The starting design is a nanobody that lays its CDR3 along a strand of the sulfur carrier protein ThiS from Verrucomicrobiota, while CDR1 and CDR2 meet a nearby helix and the loop after it. All structures and binding outcomes here are computed predictions, not assay measurements.

Target: MSDKIHITANGKPYVIAAQATLPEFLDTLGLAPERVVVERNREALTPAETLKATLANGDNLEIVRIVAGG

Starting nanobody: EVQLQASGGGLVQAGGSLRLSCAASGSILSIIVVAWYRQSPGKERELVAKSTAGGTIYADSVKGRFTISNDAAKNTVDLQMNSLKPEDTAVYYCNADATYEEDDVLYIEDVWGQGTQVTVSS

This is the structural model for those sequences.
């Protein structure tokens, strides 16, 4: 059975695996988890939460790169 | 629609080297996350190396001997295996997350290649 979820990231819709973790998703976008700030469903995640979070169907992510010397 | 093909396996003496390649075919936007796994007879498939945006991860058993690299001339992601040991004998698989777009929706799919046999004799 296909086990997929639908999420939105920075206004763009994605279809991804149901068991995807946030770090895995960021990797597919070419983004290192330690170099971004993620707001999930209007709640900013701490760095620790970002590393441990799993994604659920309907999640809405705002991902911002940390702009500080590289 | 997207397919991966691992190649470069073969028979080699202990202490030798091999270079495996993972190539993608089909319609894709990008392949960014690439991993190599291996499976020995009677054992579960194990991670060998994974290239991520945050860096490269290697299994402890291969650190210092194996290297993931891009080969832009061939459009492949390669696994250079040096100082090979008999315990490296396995079928090696590449795995990637492939991104494609349909109807303004981005799909990310977990894609596997067919394996390539590596045999290291003593």
């Amino acid at each position: 059975m296909s086990d997929k979820i639908h999420i939105t990231a920075n206004g763009k819709p994605y279809v991804i695996a149901a068991q995807a973790t946030l770090p895995e998703f960021l990797d597919t976008l070419g983004l290192a988890p330690e170099r971004v700030v993620v707001e999930r469903n209007r709640e900013a995640l701490t760095p620790a939460e970002t590393l441990k979070a799993t994604l659920a169907n309907g999640d809405n992510l705002e991902i911002v790169r940390i702009v500080a010397g590289g | 629609e997207v397919q991966l093909q691992a190649s470069g396996g073969g028979l080699v003496q202990a202490g030798g080297s091999l270079r495996l390649s993972c190539a993608a075919s089909g319609s894709i936007l990008s392949i960014i996350v690439v991993a190599w796994y291996r499976q020995s007879p009677g054992k579960e498939r194990e991670l060998v190396a994974k290239s991520t945006a945050g860096g490269t991860i290697y299994a402890d058993s291969v650190k210092g001997r194996f290297t993931i690299s891009n080969d832009a001339a061939k459009n492949t992601v390669d696994l250079q295996m040096n100082s090979l040991k008999p315990e490296d004998t396995a079928v090696y698989y590449c795995n990637a997350d492939a991104t494609y777009e349909e109807d303004d929706v981005l799909y990310i799919e977990d894609v596997w290649g067919q394996g390539t046999q590596v045999t290291v004799s003593s």

Numbering is sequential along each chain, not by an antibody scheme. Every substitution is in the binder, and each mutant is made from and compared with the template, the best design so far.

I32 in CDR1 rests against target G30. Does I32N improve, impair or maintain binding? It is predicted to improve it, and the mutant becomes the template. N32 packs on target T28 and hydrogen-bonds to its backbone, which probably outweighs the loss of a salt bridge between binder E101 and target K12.

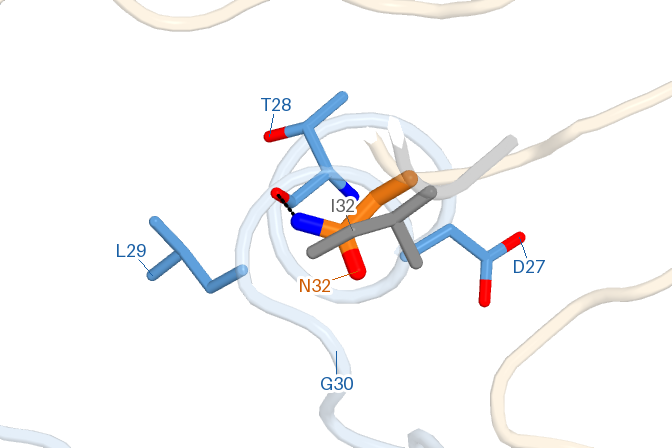
I32N beside target T28 and G30, with the old side chain gray, the new one orange and target residues blue. Here and below, any dashes link polar atoms that lie close in one sampled model; some don't hold up in repeat predictions, and the text doesn't count them.

In CDR3, Y107 touches target V15, while I108 packs against target Y14, I16, F25 and T28 and pairs its backbone with V15. What happens with Y107T/I108H? Predicted binding gets far weaker, and no reliable pose emerges. Losing a ring and putting a polar group into a hydrophobic patch could both contribute.

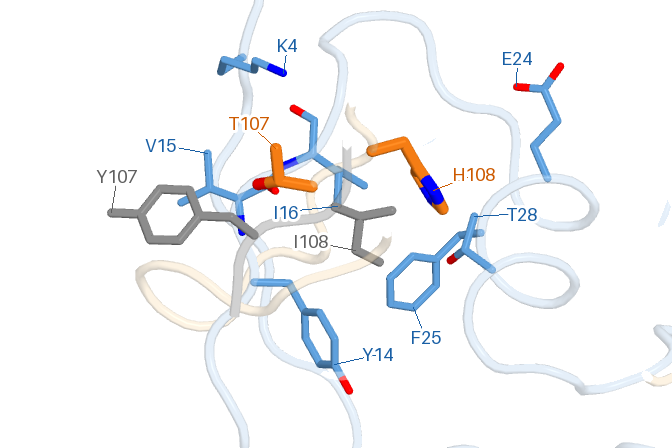
Y107T/I108H laid onto the template's pose, near target Y14, V15, I16 and F25.

V105 lies against target P13, Y14 and V15. If only improvements are worth keeping, does V105Y qualify? It doesn't; predicted binding goes down. Tyrosine still reaches P13 and V15 but loses Y14, suggesting that the larger side chain fits this stretch less well.

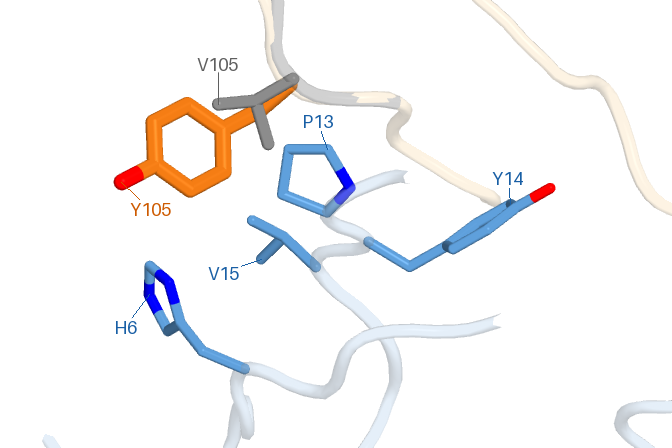
V105Y beside target P13, Y14 and V15.

L106 packs on target K12 and Y14, and its backbone hydrogen-bonds to P13 and V15. Is L106P likely to help, hurt or change nothing? It likely hurts badly, leaving the model unable to place the binder with confidence. Proline lacks an amide hydrogen and constrains the backbone, so it probably disrupts the strand pairing.

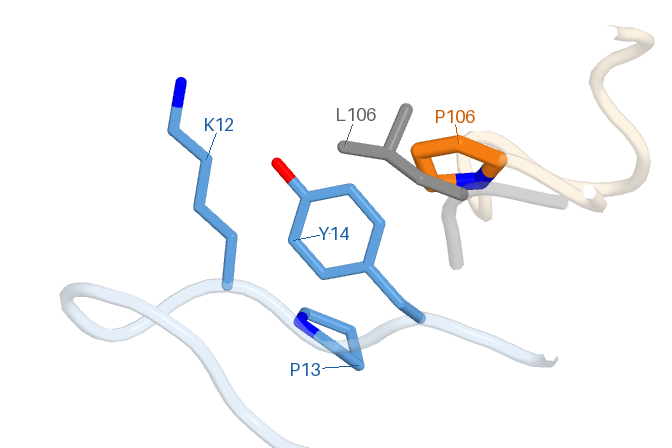
L106P near target K12, P13 and Y14.

D97 in CDR3 sits against target T28. What does D97A do to binding? The prediction improves, and this mutant is the new template. Alanine only grazes T28, but binder N32 gains contact with target G30, and binder T52 with D27. Removing a partly covered charge near the acidic D27 may let the helix settle closer.

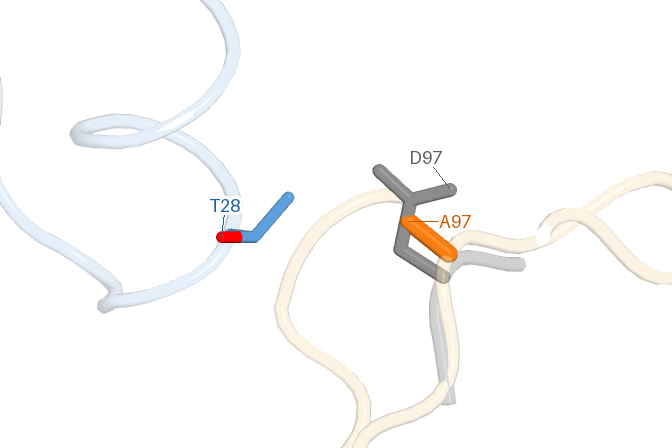
D97A beside target T28.

D104 only brushes target P13. Does D104G earn a place as an improvement? It doesn't; predicted binding is about flat, and the template stays. Glycine brushes P13 just as lightly, so the aspartate side chain probably contributes little.

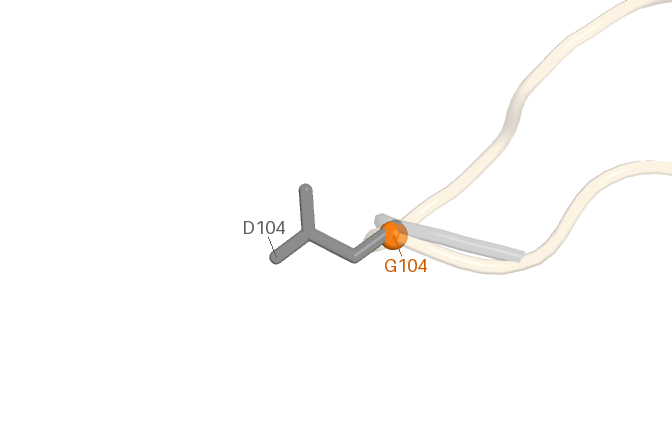
D104G, with no target residue close enough to be drawn.

D110 makes no lasting contact with the target. Does D110N improve, impair or maintain binding? It likely maintains it, and is not carried forward. Asparagine also stays clear of the target, so the charge here appears to matter little.

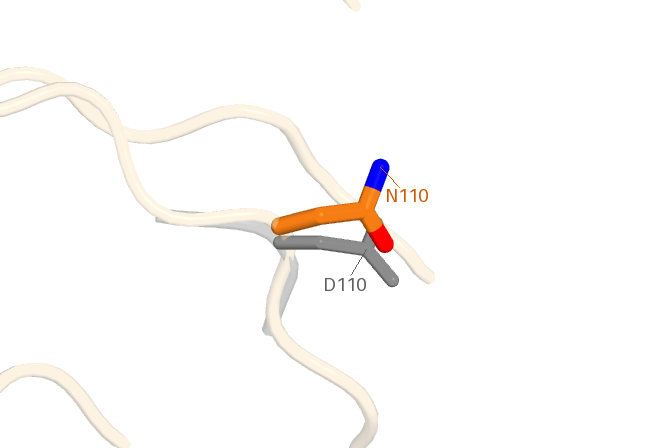
D110N, with no target residue close enough to be drawn.

G54 in CDR2 skims target A32 and E34, and L106 lies on the target strand at K12 and Y14. What follows from G54I/L106V? Predicted binding is much weaker. V106 keeps leucine's contacts, I54 packs on A32, and the salt bridge from binder E101 returns, but binder T52 loses target D27 and binder A53 loses L31. Added bulk may displace CDR2, though neither substitution is tested alone.

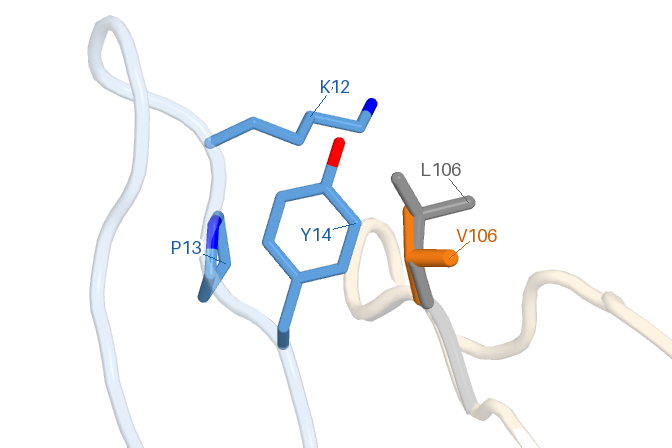
The L106V substitution of G54I/L106V, beside target K12, P13 and Y14.

T52 in CDR2 touches target D27, and I108 occupies the patch between the target's strand and helix. Does T52R/I108Y qualify as a gain? It doesn't; predicted binding falls sharply, with no dependable pose. Arginine could in principle pair with D27, but both new side chains are larger, and either may crowd the interface.

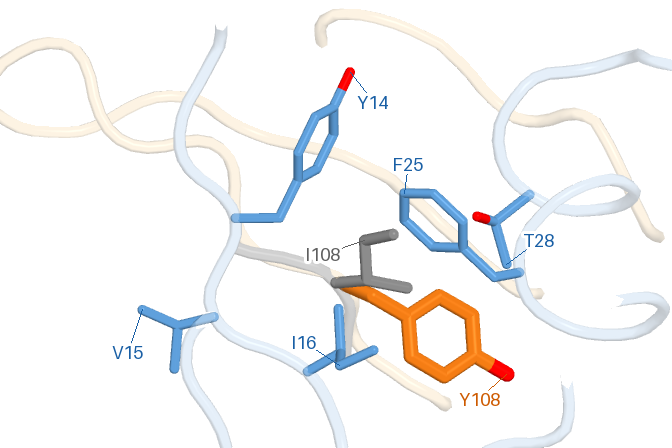
The I108Y substitution of T52R/I108Y, near target Y14, I16, F25 and T28.

I108 contacts target Y14, I16, F25 and T28. Is I108N alone likely to raise, lower or preserve binding? It likely lowers it. Asparagine keeps the backbone bond to target V15 and both touches and hydrogen-bonds to T28, but gives up Y14, I16 and F25, while binder V33 loses T28. The polar bond apparently cannot replace the hydrophobic packing.

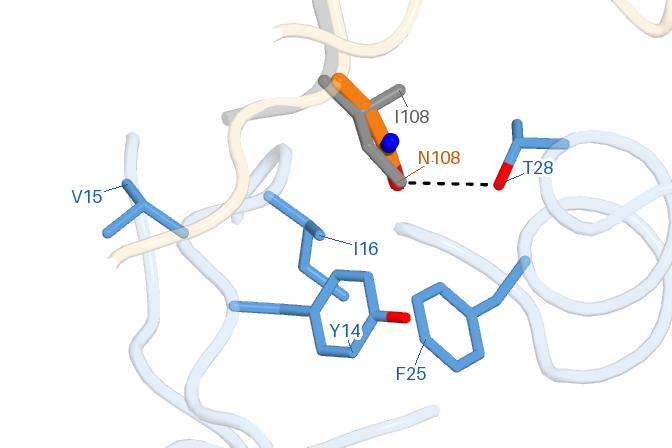
I108N among target Y14, V15, I16, F25 and T28.

I31 in CDR1 has no stable target contact, and Y107 rests on target V15. What happens with I31L/Y107F? Predicted binding improves, and both substitutions enter the template. L31 remains off the target and F107 stays on V15. Binder A53 gains target A32 and binder A97 firms up against T28, while binder N32 loses G30. A less polar ring may suit valine, but the credit cannot be divided.

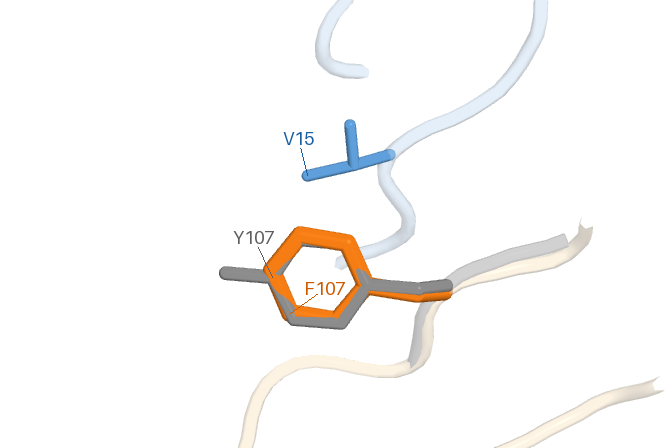
The Y107F substitution of I31L/Y107F, beside target V15.

N32 hydrogen-bonds to the backbone of target T28, and L106 packs on target K12 and Y14. Is N32Y/L106H worth keeping? It isn't; predicted binding drops steeply and the pose becomes uncertain. Tyrosine may be too large for the end of the helix, and histidine may replace leucine poorly, but the pair does not reveal which matters.

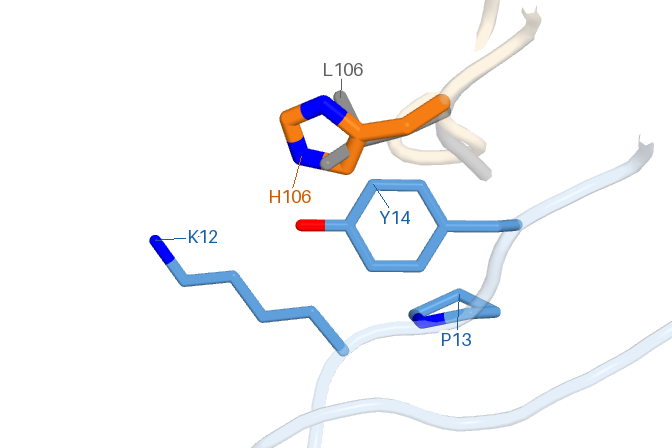
The L106H substitution of N32Y/L106H, near target K12, P13 and Y14.

F107 lies on target V15. Does F107L improve, impair or maintain binding? It is predicted to impair it severely. Leucine hardly reaches V15, although binder V105 picks up contact there. Hydrophobicity alone seems insufficient without the ring's reach and flat face.

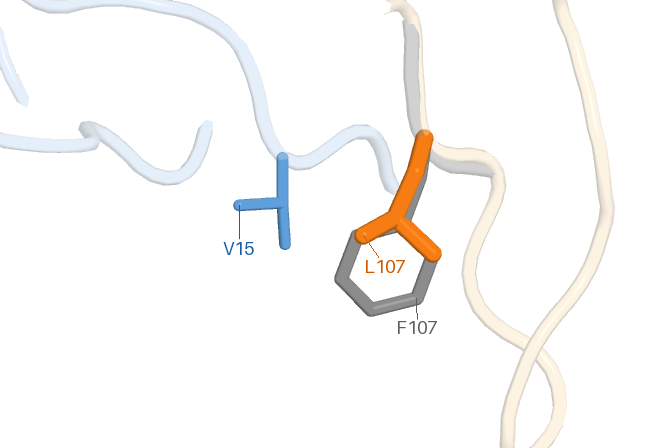
F107L beside target V15.

What if that same F107, with its ring on target V15, is changed by F107R? Predicted binding weakens, though less than with leucine. Arginine keeps the V15 contact, and binder V105 again joins in. Its long side chain probably supplies the reach, while being a poorer partner for valine than an aromatic ring.

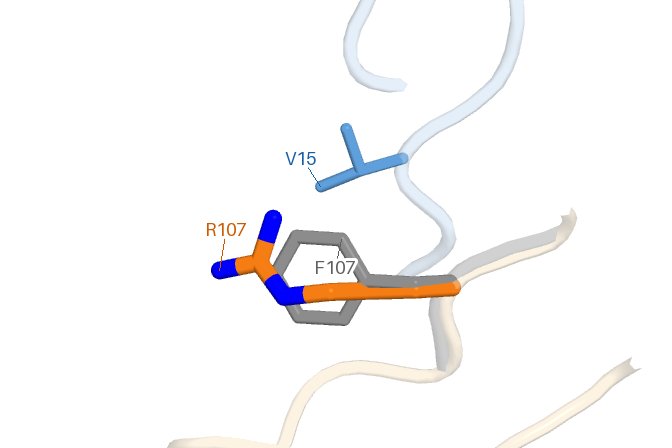
F107R beside target V15.

V33 in CDR1 packs against target D27 and T28. Does V33I count as an improvement? It doesn't; predicted binding goes down. Isoleucine keeps both contacts, and binder A53 gains packing and a backbone hydrogen bond with D27. However, binder N32 loses its hydrogen bond to T28, A97 loses T28, and A53 loses target A32. The extra carbon seems to shift the neighboring loops.

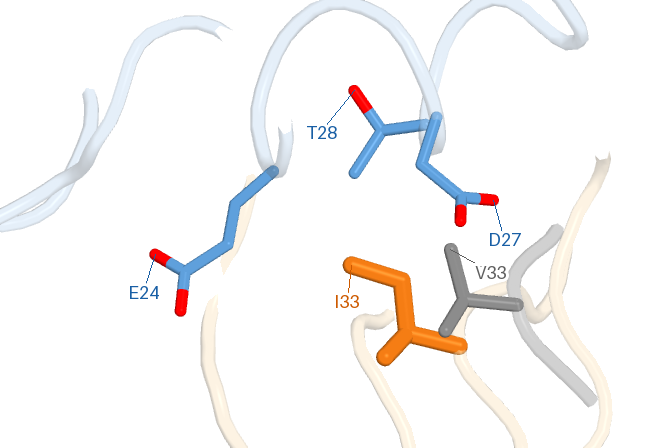
V33I beside target E24, D27 and T28.

I108 still sits among target Y14, I16, F25 and T28. Is I108L likely to help, hurt or change nothing? It likely hurts greatly, and no convincing pose is found. Leucine matches isoleucine in size but branches farther from the backbone, so shape probably matters here, as may isoleucine's preference for strands.

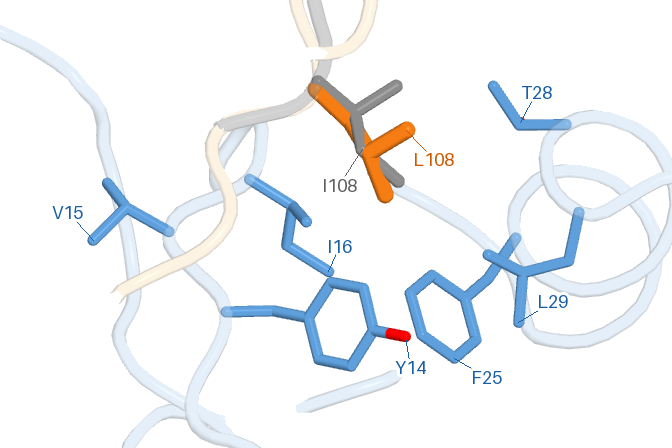
I108L near target Y14, I16, F25 and T28.

A97 touches target T28, and L106 touches target K12 and Y14. What does A97G/L106Y do? Predicted binding gets far weaker. Glycine has no lasting target contact, and tyrosine keeps Y14 and the backbone bonds but loses K12. Lost packing at either site, or a looser CDR3, could be responsible.

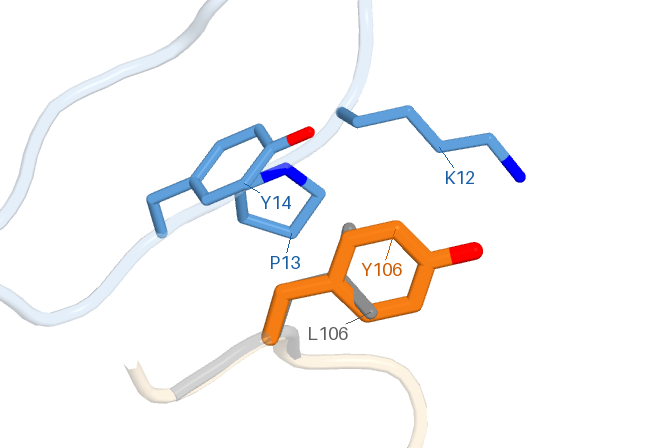
The L106Y substitution of A97G/L106Y, beside target K12, P13 and Y14.

N32 packs on target T28 and bonds to its backbone. Does N32S qualify as a gain? It doesn't; predicted binding is roughly unchanged, so the template stays. Serine keeps both interactions, suggesting that either small polar side chain serves. Binder A53 gains packing and a backbone hydrogen bond with target D27, while binder L106 loses K12.

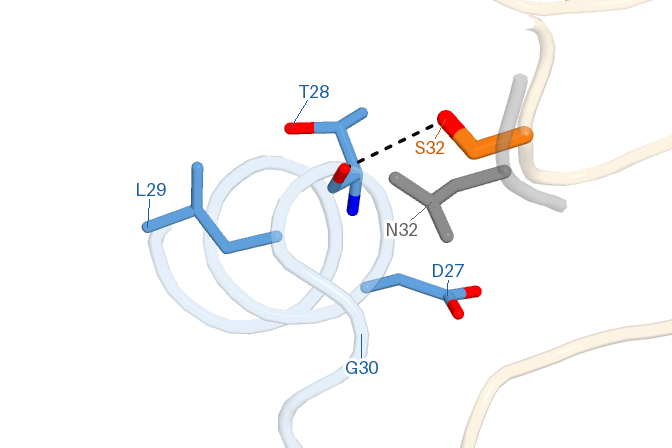
N32S beside target D27, T28, L29 and G30.

The best design overall is I31L/I32N/D97A/Y107F, which is predicted to bind far better than the start and has a confidently modelled interface.

Final nanobody: EVQLQASGGGLVQAGGSLRLSCAASGSILSLNVVAWYRQSPGKERELVAKSTAGGTIYADSVKGRFTISNDAAKNTVDLQMNSLKPEDTAVYYCNAAATYEEDDVLFIEDVWGQGTQVTVSS

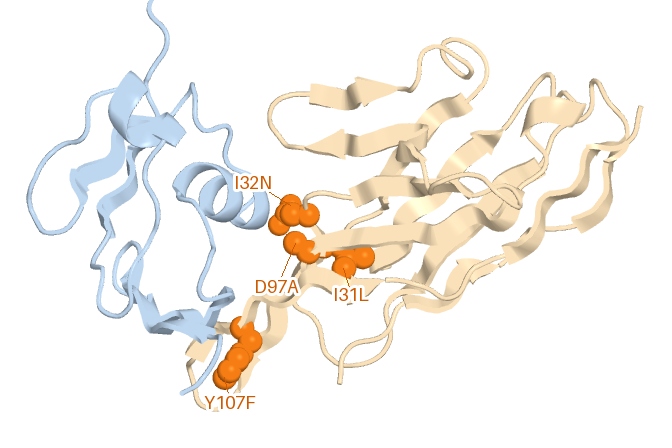
The whole final complex, with the target pale blue, the binder pale orange and the side chains that differ from the start as orange spheres.

Against this target, the predictions favor a CDR3 that pairs with the exposed strand, using the backbones of binder L106 and I108 to hold target P13 and V15. They favor isoleucine at 108 for the patch formed by target Y14, I16, F25 and T28, an aromatic ring at 107 over target V15, and valine over tyrosine at 105. Leucine is the safest choice at 106, although its replacements other than proline are tested only in pairs.

At the target helix, they favor a small hydrogen-bond donor at binder position 32, valine at 33 and alanine over aspartate at 97, all facing T28, with binder A53 against the loop from target G30 to A32. The substitutions tried at binder positions 104 and 110 make little predicted difference. The changes to avoid are proline in the pairing strand, a polar or differently branched side chain at 108, loss of the ring at 107, and extra bulk at 33 or 105.